Interviewer: The target is an HPt domain-containing protein from Rhodobacterales, and the binder is a nanobody, with each chain numbered sequentially from its first residue.
Target: MTALTKHVDIAIRGVRDRFLDRLGERCLEIETLMLAVDDRRPEQRLIKEIAMRAHKTAGISPTLGFKDLGEIALRVESRLSDYVSAGDWPACRQMIEELLDQMEAALDQTL
Starting binder: DVQLVESGGGLVQPGGSLRLSCAASESISGLRAMAWYRQGPGEQRELVAVINFLGEIYYADSVKGRFTISRDNAKNMVYLLMSNLRPEDTAVYYCNRAFRNPWGQGTQVTVSS
The structures and the outcomes discussed here are all computed, not measured, so whether any of these designs really binds is unknown. The first variant makes two substitutions in CDR2, N52G and E56D. Would they hurt how this binder sticks to the target?

Designer: Yes, they're predicted to hurt, and badly, so the starting design stays the baseline. N52 packs against the target's L28 and E31 and hydrogen-bonds to E31. G52 has no side chain to do either, and only grazes them. D56 still packs on L28 but loses E56's contact with G24. The lost polar contact at position 52 is a likely reason, though the two substitutions aren't separated here.

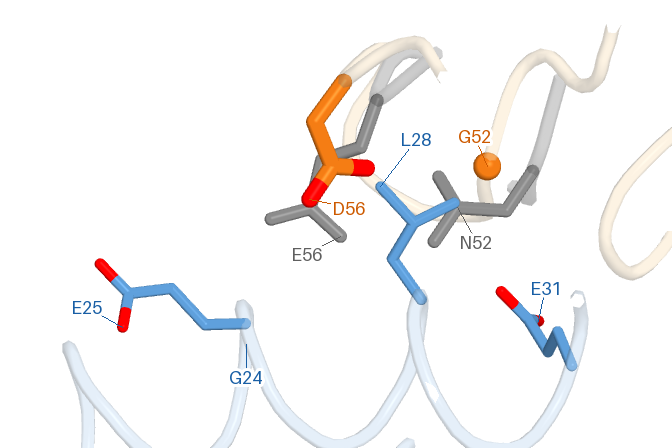
N52G and E56D near the target's G24, E25, L28 and E31, with old side chains in gray, new ones in orange and the target in blue. Dashes in these pictures mark polar contacts in a single prediction; only those that persist from model to model count as bonds in the text.

Interviewer: Next come two neighbors in CDR3, A98D and F99Y. What's the binding verdict?

Designer: Favorable: stronger binding is predicted, by a plain margin, and both substitutions go into the baseline. F99 packs on the target's E97, whereas Y99 packs on L35, V37 and D38. D98, like A98, makes only slight contact, now near R93 as well as L35. Elsewhere, the binder's R32 gains a salt bridge with the target's E97. A tyrosine ring probably suits this mix of greasy and polar surface, but the pair arrives together, so neither earns sole credit.

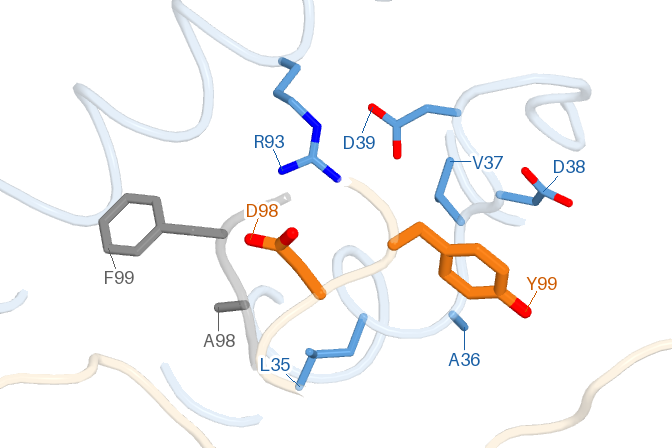
A98D and F99Y near the target's L35, A36, V37, D38, D39 and R93, with the old binder laid onto the new pose.

Interviewer: Staying in CDR3, take Y99E with R100F. Would you keep that variant or drop it?

Designer: Drop it; binding is predicted to suffer. Y99 packs on the target's L35, V37 and D38. E99 hydrogen-bonds to the backbone of D39, but it also puts a negative charge close to D38 and D39, and that repulsion is a plausible cause. F100 still packs on D39 and R93, as R100 does, but can't form R100's salt bridge with E97. The baseline is unchanged.

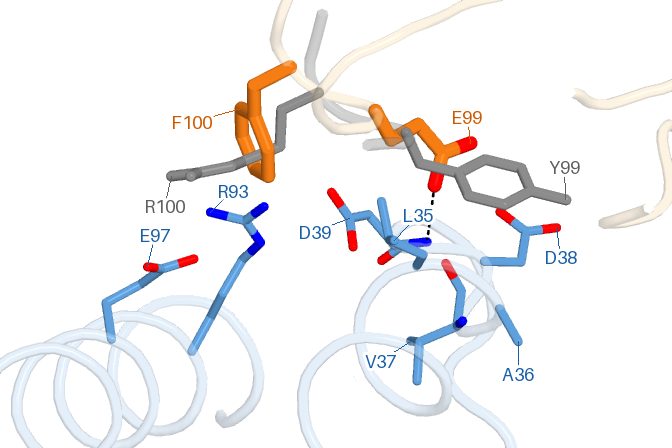
Y99E and R100F near the target's L35, A36, V37, D38, D39, R93 and E97.

Interviewer: Assume F53L in CDR2 and D98G in CDR3 are introduced together. Is binding to the target predicted to drop?

Designer: Yes, it's predicted to drop a long way, and neither is carried forward. F53 packs on the target's E104, which the smaller L53 only brushes. G98 gives up an acidic side chain but gains a backbone hydrogen bond to R93. Elsewhere, the binder's R32 loses its salt bridge with E97, and A35 comes away from L35. Those losses may explain the drop, but not which substitution causes it.

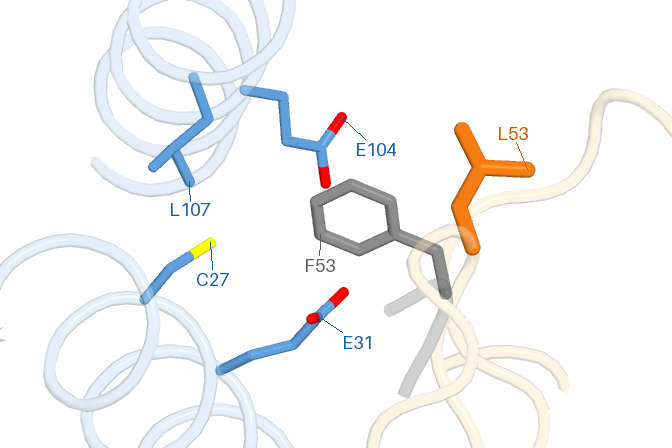
F53L near the target's C27, E31, E104 and L107.

Interviewer: V50I in CDR2 and R100W in CDR3 both bring in bulkier side chains. After them, does the binder bind the target more or less avidly?

Designer: Much less avidly, by prediction, so the baseline holds. I50 packs on the target's T32 and L35 just as V50 does. W100 keeps R100's contacts with D39 and R93 but loses the salt bridge with E97. The whole pose also shifts, and Y37 drops its hydrogen bond to the backbone of L35. The added bulk may force that shift, though the model doesn't show which residue is responsible.

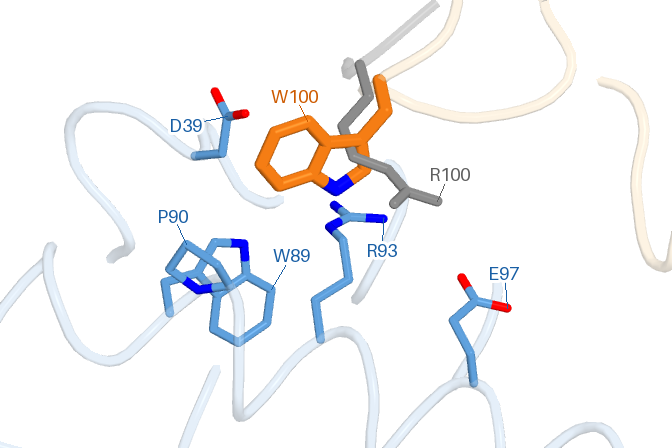
R100W near the target's D39, W89, P90, R93 and E97.

Interviewer: Consider A35P in CDR1 with Y99F in CDR3. Would that variant hurt how this binder sticks to the target?

Designer: No, likely no real effect, and the baseline stays as it is. P35 packs on the target's L35, as A35 does. F99 leaves V37 and D38 and settles on M34, L35, E97 and L100. Losing the hydroxyl probably lets the ring favor a greasier patch. The binder's R32 loses its salt bridge with E97, yet the prediction stays level.

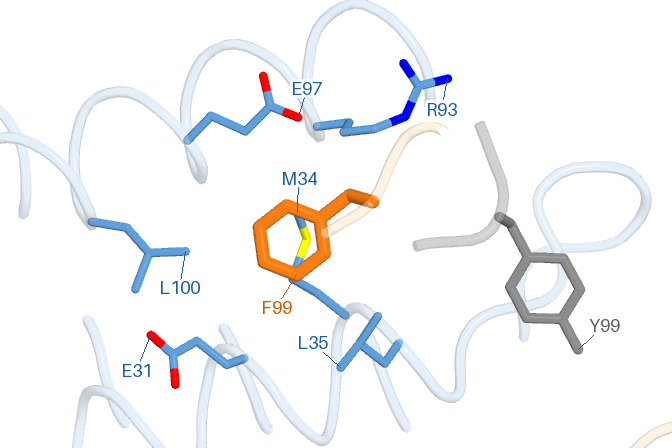
Y99F near the target's E31, M34, L35, R93, E97 and L100, with the old binder laid onto the new pose.

Interviewer: Back in CDR2, the next variant has L54R and E56D. What's the binding verdict?

Designer: Favorable: binding is predicted to be plainly stronger, and both substitutions join the baseline. L54 only grazes the target's L107, while R54 packs against it. Position 56 packs on L28 either way. The longer reach of arginine is a plausible reason for the gain. Since the contact at 56 hardly changes, position 54 looks the likelier source, but nothing isolates it.

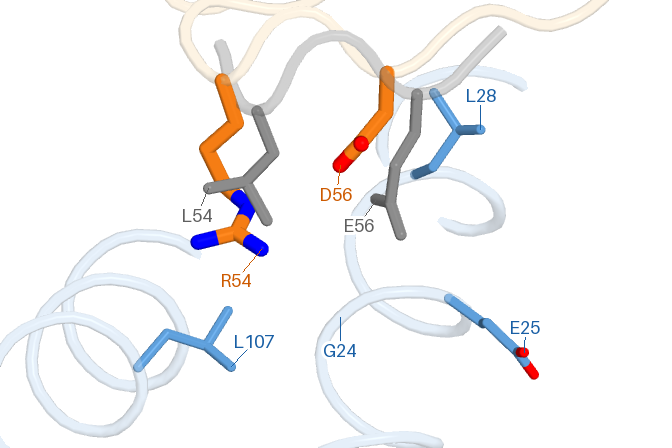
L54R and E56D near the target's G24, E25, L28 and L107.

Interviewer: M34A is in CDR1 and Y58K is in CDR2. Would you keep that variant or drop it?

Designer: Drop it; binding is expected to weaken. K58 packs on the target's T32, as Y58 does, and adds L28, so the visible contacts don't explain the result. Residue 34 has no steady target contact before or after. Trading methionine for the smaller alanine might disturb the loop from within, but that's only an inference. The baseline doesn't move.

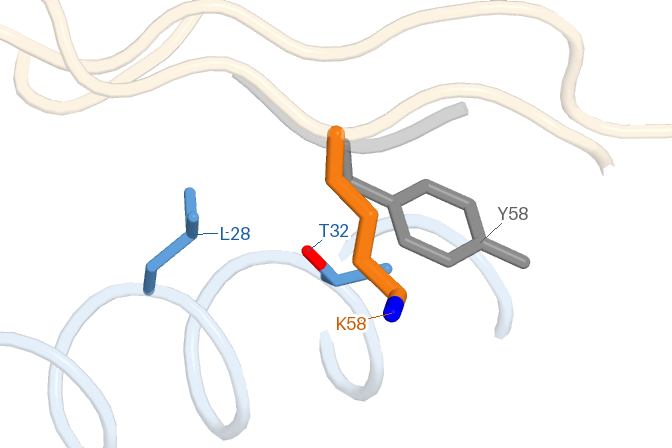
Y58K near the target's L28 and T32.

Interviewer: Now Y58K appears again, this time beside I57T. Assume both are introduced. Is binding to the target predicted to drop?

Designer: No, it's predicted to stay level, and the baseline is kept. K58 again packs on the target's L28 and T32, and T57 only skims L28, as I57 does. The binder's D98 also gains a salt bridge with R93. Lysine's long chain can probably cover this spot about as well as tyrosine. That shifts suspicion for the previous variant toward M34A, without proving it.

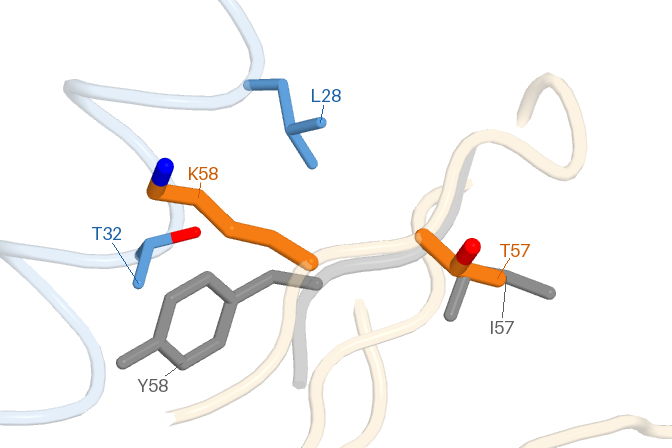
Y58K and I57T near the target's L28 and T32.

Interviewer: R54S and D98H touch both of the regions changed so far in the baseline. After them, does the binder bind the target more or less avidly?

Designer: Far less avidly, it seems, so neither is adopted. R54 packs on the target's L107, and D98 lightly touches L35 and R93. For the variant, the model doesn't settle on a trustworthy pose, so there are no new contacts to read. Serine is too short to replace arginine's reach, and histidine gives up aspartate's negative charge near R93. Either could matter.

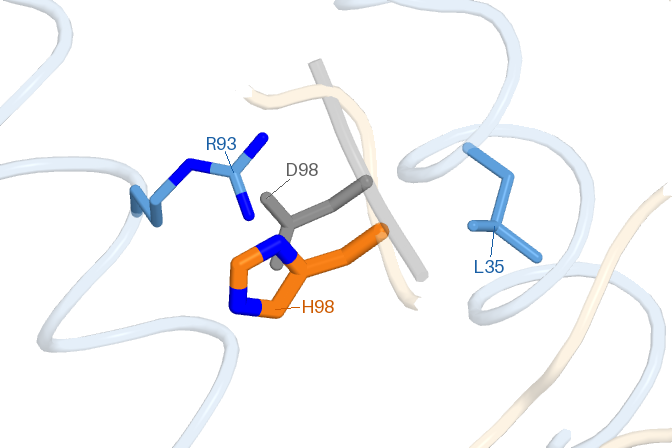
D98H near the target's L35 and R93, with the variant laid onto the earlier design's pose.

Interviewer: Would R32P in CDR1, together with D56N in CDR2, hurt how this binder sticks to the target?

Designer: Yes, it's predicted to hurt, and the baseline remains. R32 packs on the target's E31 and L100 and forms salt bridges with D101 and E104. P32 has no charge and barely meets E31. N56 still packs on L28, as D56 does. Losing the salt bridges is the most visible change and a reasonable explanation, though the substitutions come as a pair.

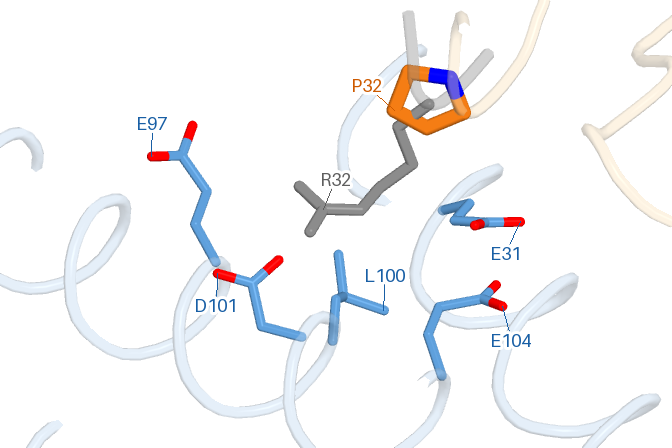
R32P near the target's E31, E97, L100, D101 and E104.

Interviewer: A33G is in CDR1, and R100K in CDR3 keeps the positive charge. What's the binding verdict?

Designer: Unfavorable: weaker binding is predicted, so the baseline stands. R100 packs on the target's R93 and forms a salt bridge with E97; K100 makes no steady contact with the target at all. G33 gains a backbone hydrogen bond to E31, but the binder's N52 loses its contacts with that same residue. Glycine's flexibility may unsettle the loop, and the two effects can't be told apart.

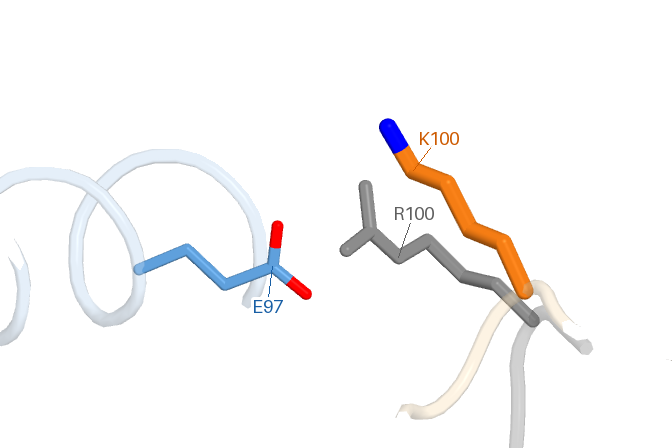
R100K near the target's E97, with the old binder laid onto the new pose.

Interviewer: The next pair in CDR3 is Y99F and R100G. Would you keep that variant or drop it?

Designer: Either way; binding isn't predicted to shift, and the baseline is retained. Y99 packs on the target's V37, D38 and D39, while F99 moves to M34, R93, E97 and L100. G100 barely touches D39 and R93, so R100's salt bridge with E97 is gone. The relocated aromatic ring may make up for that loss. R100 also sits close to the like-charged R93, which could limit its value.

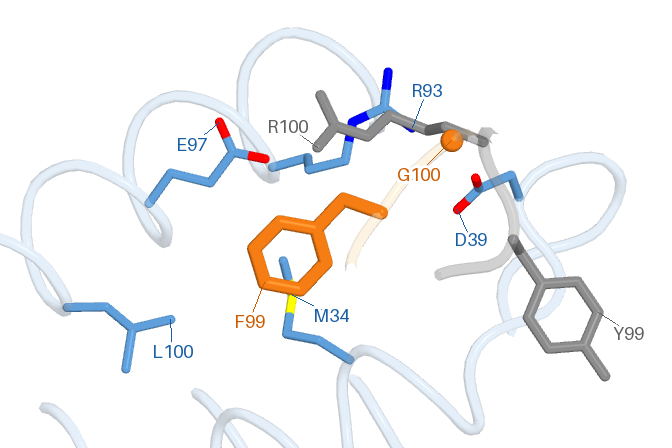
Y99F and R100G near the target's M34, D39, R93, E97 and L100, with the old binder laid onto the new pose.

Interviewer: Assume F53S in CDR2 and Y99F in CDR3 are introduced. Is binding to the target predicted to drop?

Designer: No, it's predicted to stay level, so the baseline is unchanged. In this baseline F53 has no steady target contact, and S53 has none either. F99 packs on the target's L35, A36, V37 and D38, close to where Y99 sits. An aromatic ring seems to be enough here, with or without the hydroxyl.

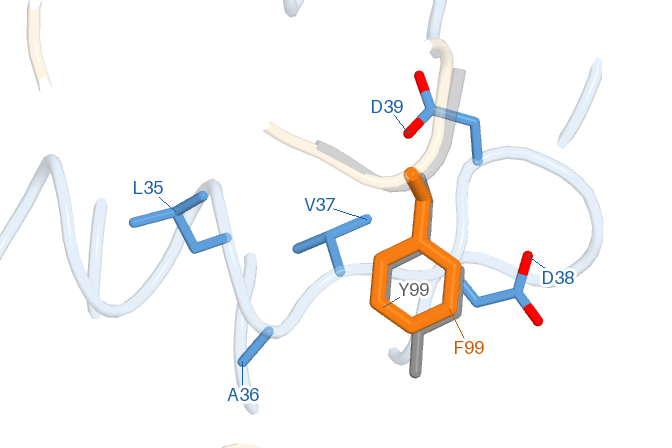
Y99F near the target's L35, A36, V37, D38 and D39.

Interviewer: G30S and A33V are both in CDR1. After them, does the binder bind the target more or less avidly?

Designer: Less avidly, by prediction, and the baseline keeps its glycine and alanine. Residue 30 has no steady target contact before or after. A33 only grazes the target's L35, while V33 packs on it, so the contacts alone would not foretell a loss. Valine's extra bulk may crowd a tight spot, but that's a guess.

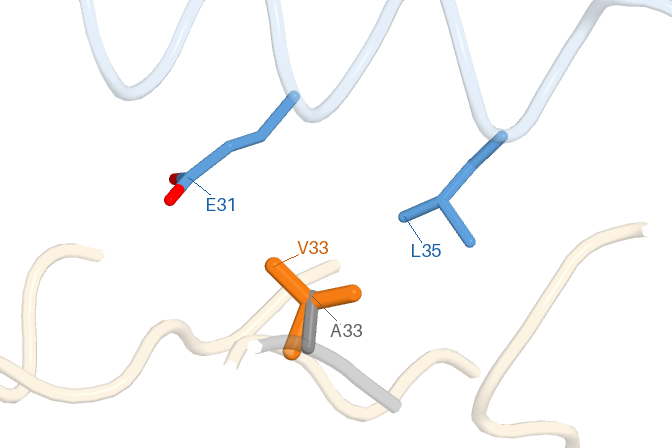
A33V near the target's E31 and L35.

Interviewer: Would V50I and R54Q, both in CDR2, hurt how this binder sticks to the target?

Designer: Yes, they're predicted to hurt severely, and neither is kept. V50 packs on the target's T32 and L35, and R54 on L107. The variant has no reliable modelled pose, so its contacts can't explain the fall. Glutamine is shorter than arginine and uncharged, which may cost it the hold on L107, but V50I could contribute too.

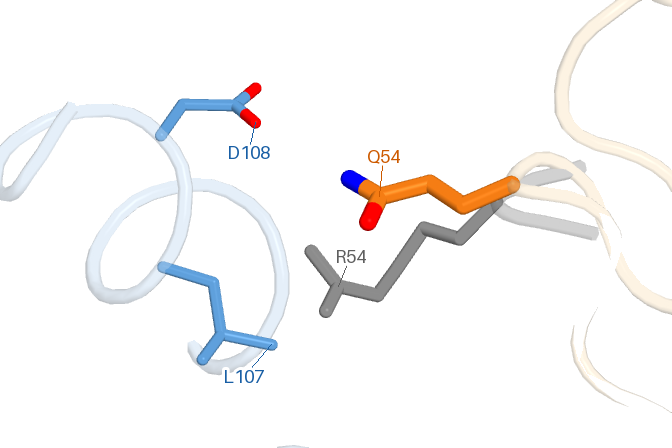
R54Q near the target's L107 and D108, with the variant laid onto the earlier design's pose.

Interviewer: R54S returns, now with Y99M in CDR3. What's the binding verdict?

Designer: Unfavorable: much weaker binding is predicted, and the baseline survives. S54 makes no steady contact, so R54's packing on the target's L107 is lost. M99 still packs on V37 and D38 but not on D39. Serine's short side chain is a likely culprit, though methionine also removes the aromatic ring.

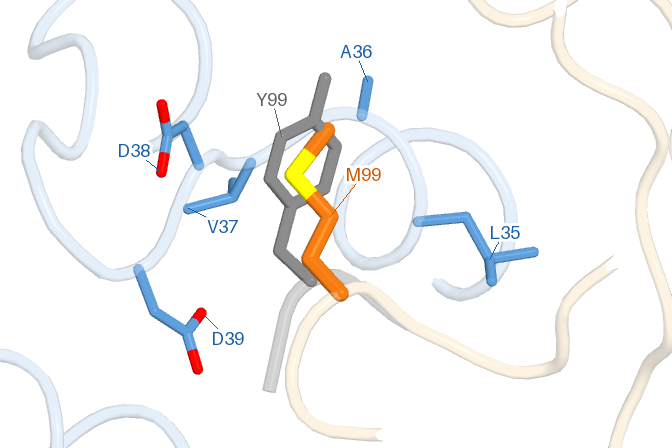
Y99M near the target's L35, A36, V37, D38 and D39.

Interviewer: Which design ends up best overall?

Designer: The one with L54R, E56D, A98D and F99Y. It's predicted to bind far better than the starting design, and its modelled interface is confident.
Final binder: DVQLVESGGGLVQPGGSLRLSCAASESISGLRAMAWYRQGPGEQRELVAVINFRGDIYYADSVKGRFTISRDNAKNMVYLLMSNLRPEDTAVYYCNRDYRNPWGQGTQVTVSS

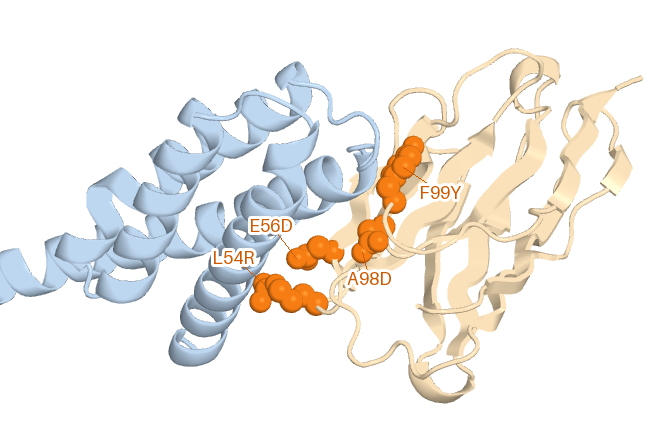
The whole final complex, with the target in pale blue, the binder in pale orange and the side chains that differ from the start as orange spheres.

Interviewer: So what does this target want from a binder?

Designer: The predictions favor a greasy center with charged and polar contacts around it. The binder's A35, L47 and V50 pack around the target's L35, and Y37 hydrogen-bonds to its backbone. Valine looks best left at 50, since both variants with isoleucine fall far, though each carries a second substitution.

Around that center, position 32 favors a positive charge facing the target's D101 and E104. Position 52 favors asparagine, which can hydrogen-bond to E31. Position 54 favors a long arginine against L107: serine and glutamine appear only in variants that drop sharply, always with a partner. Position 99 favors an aromatic ring. Tyrosine and phenylalanine look interchangeable there, while glutamate, near the target's D38 and D39, and methionine both come with losses.

Keep alanine at 33, because the variants with glycine and valine both weaken. Aspartate at 98 is the safer choice, as glycine and histidine accompany large drops. Position 100 is unresolved: phenylalanine, tryptophan and lysine come with losses, yet glycine holds level beside Y99F. Position 58 has more freedom, since lysine is tolerated there. Above all, avoid short side chains where reach matters and negative charge beside the target's aspartates.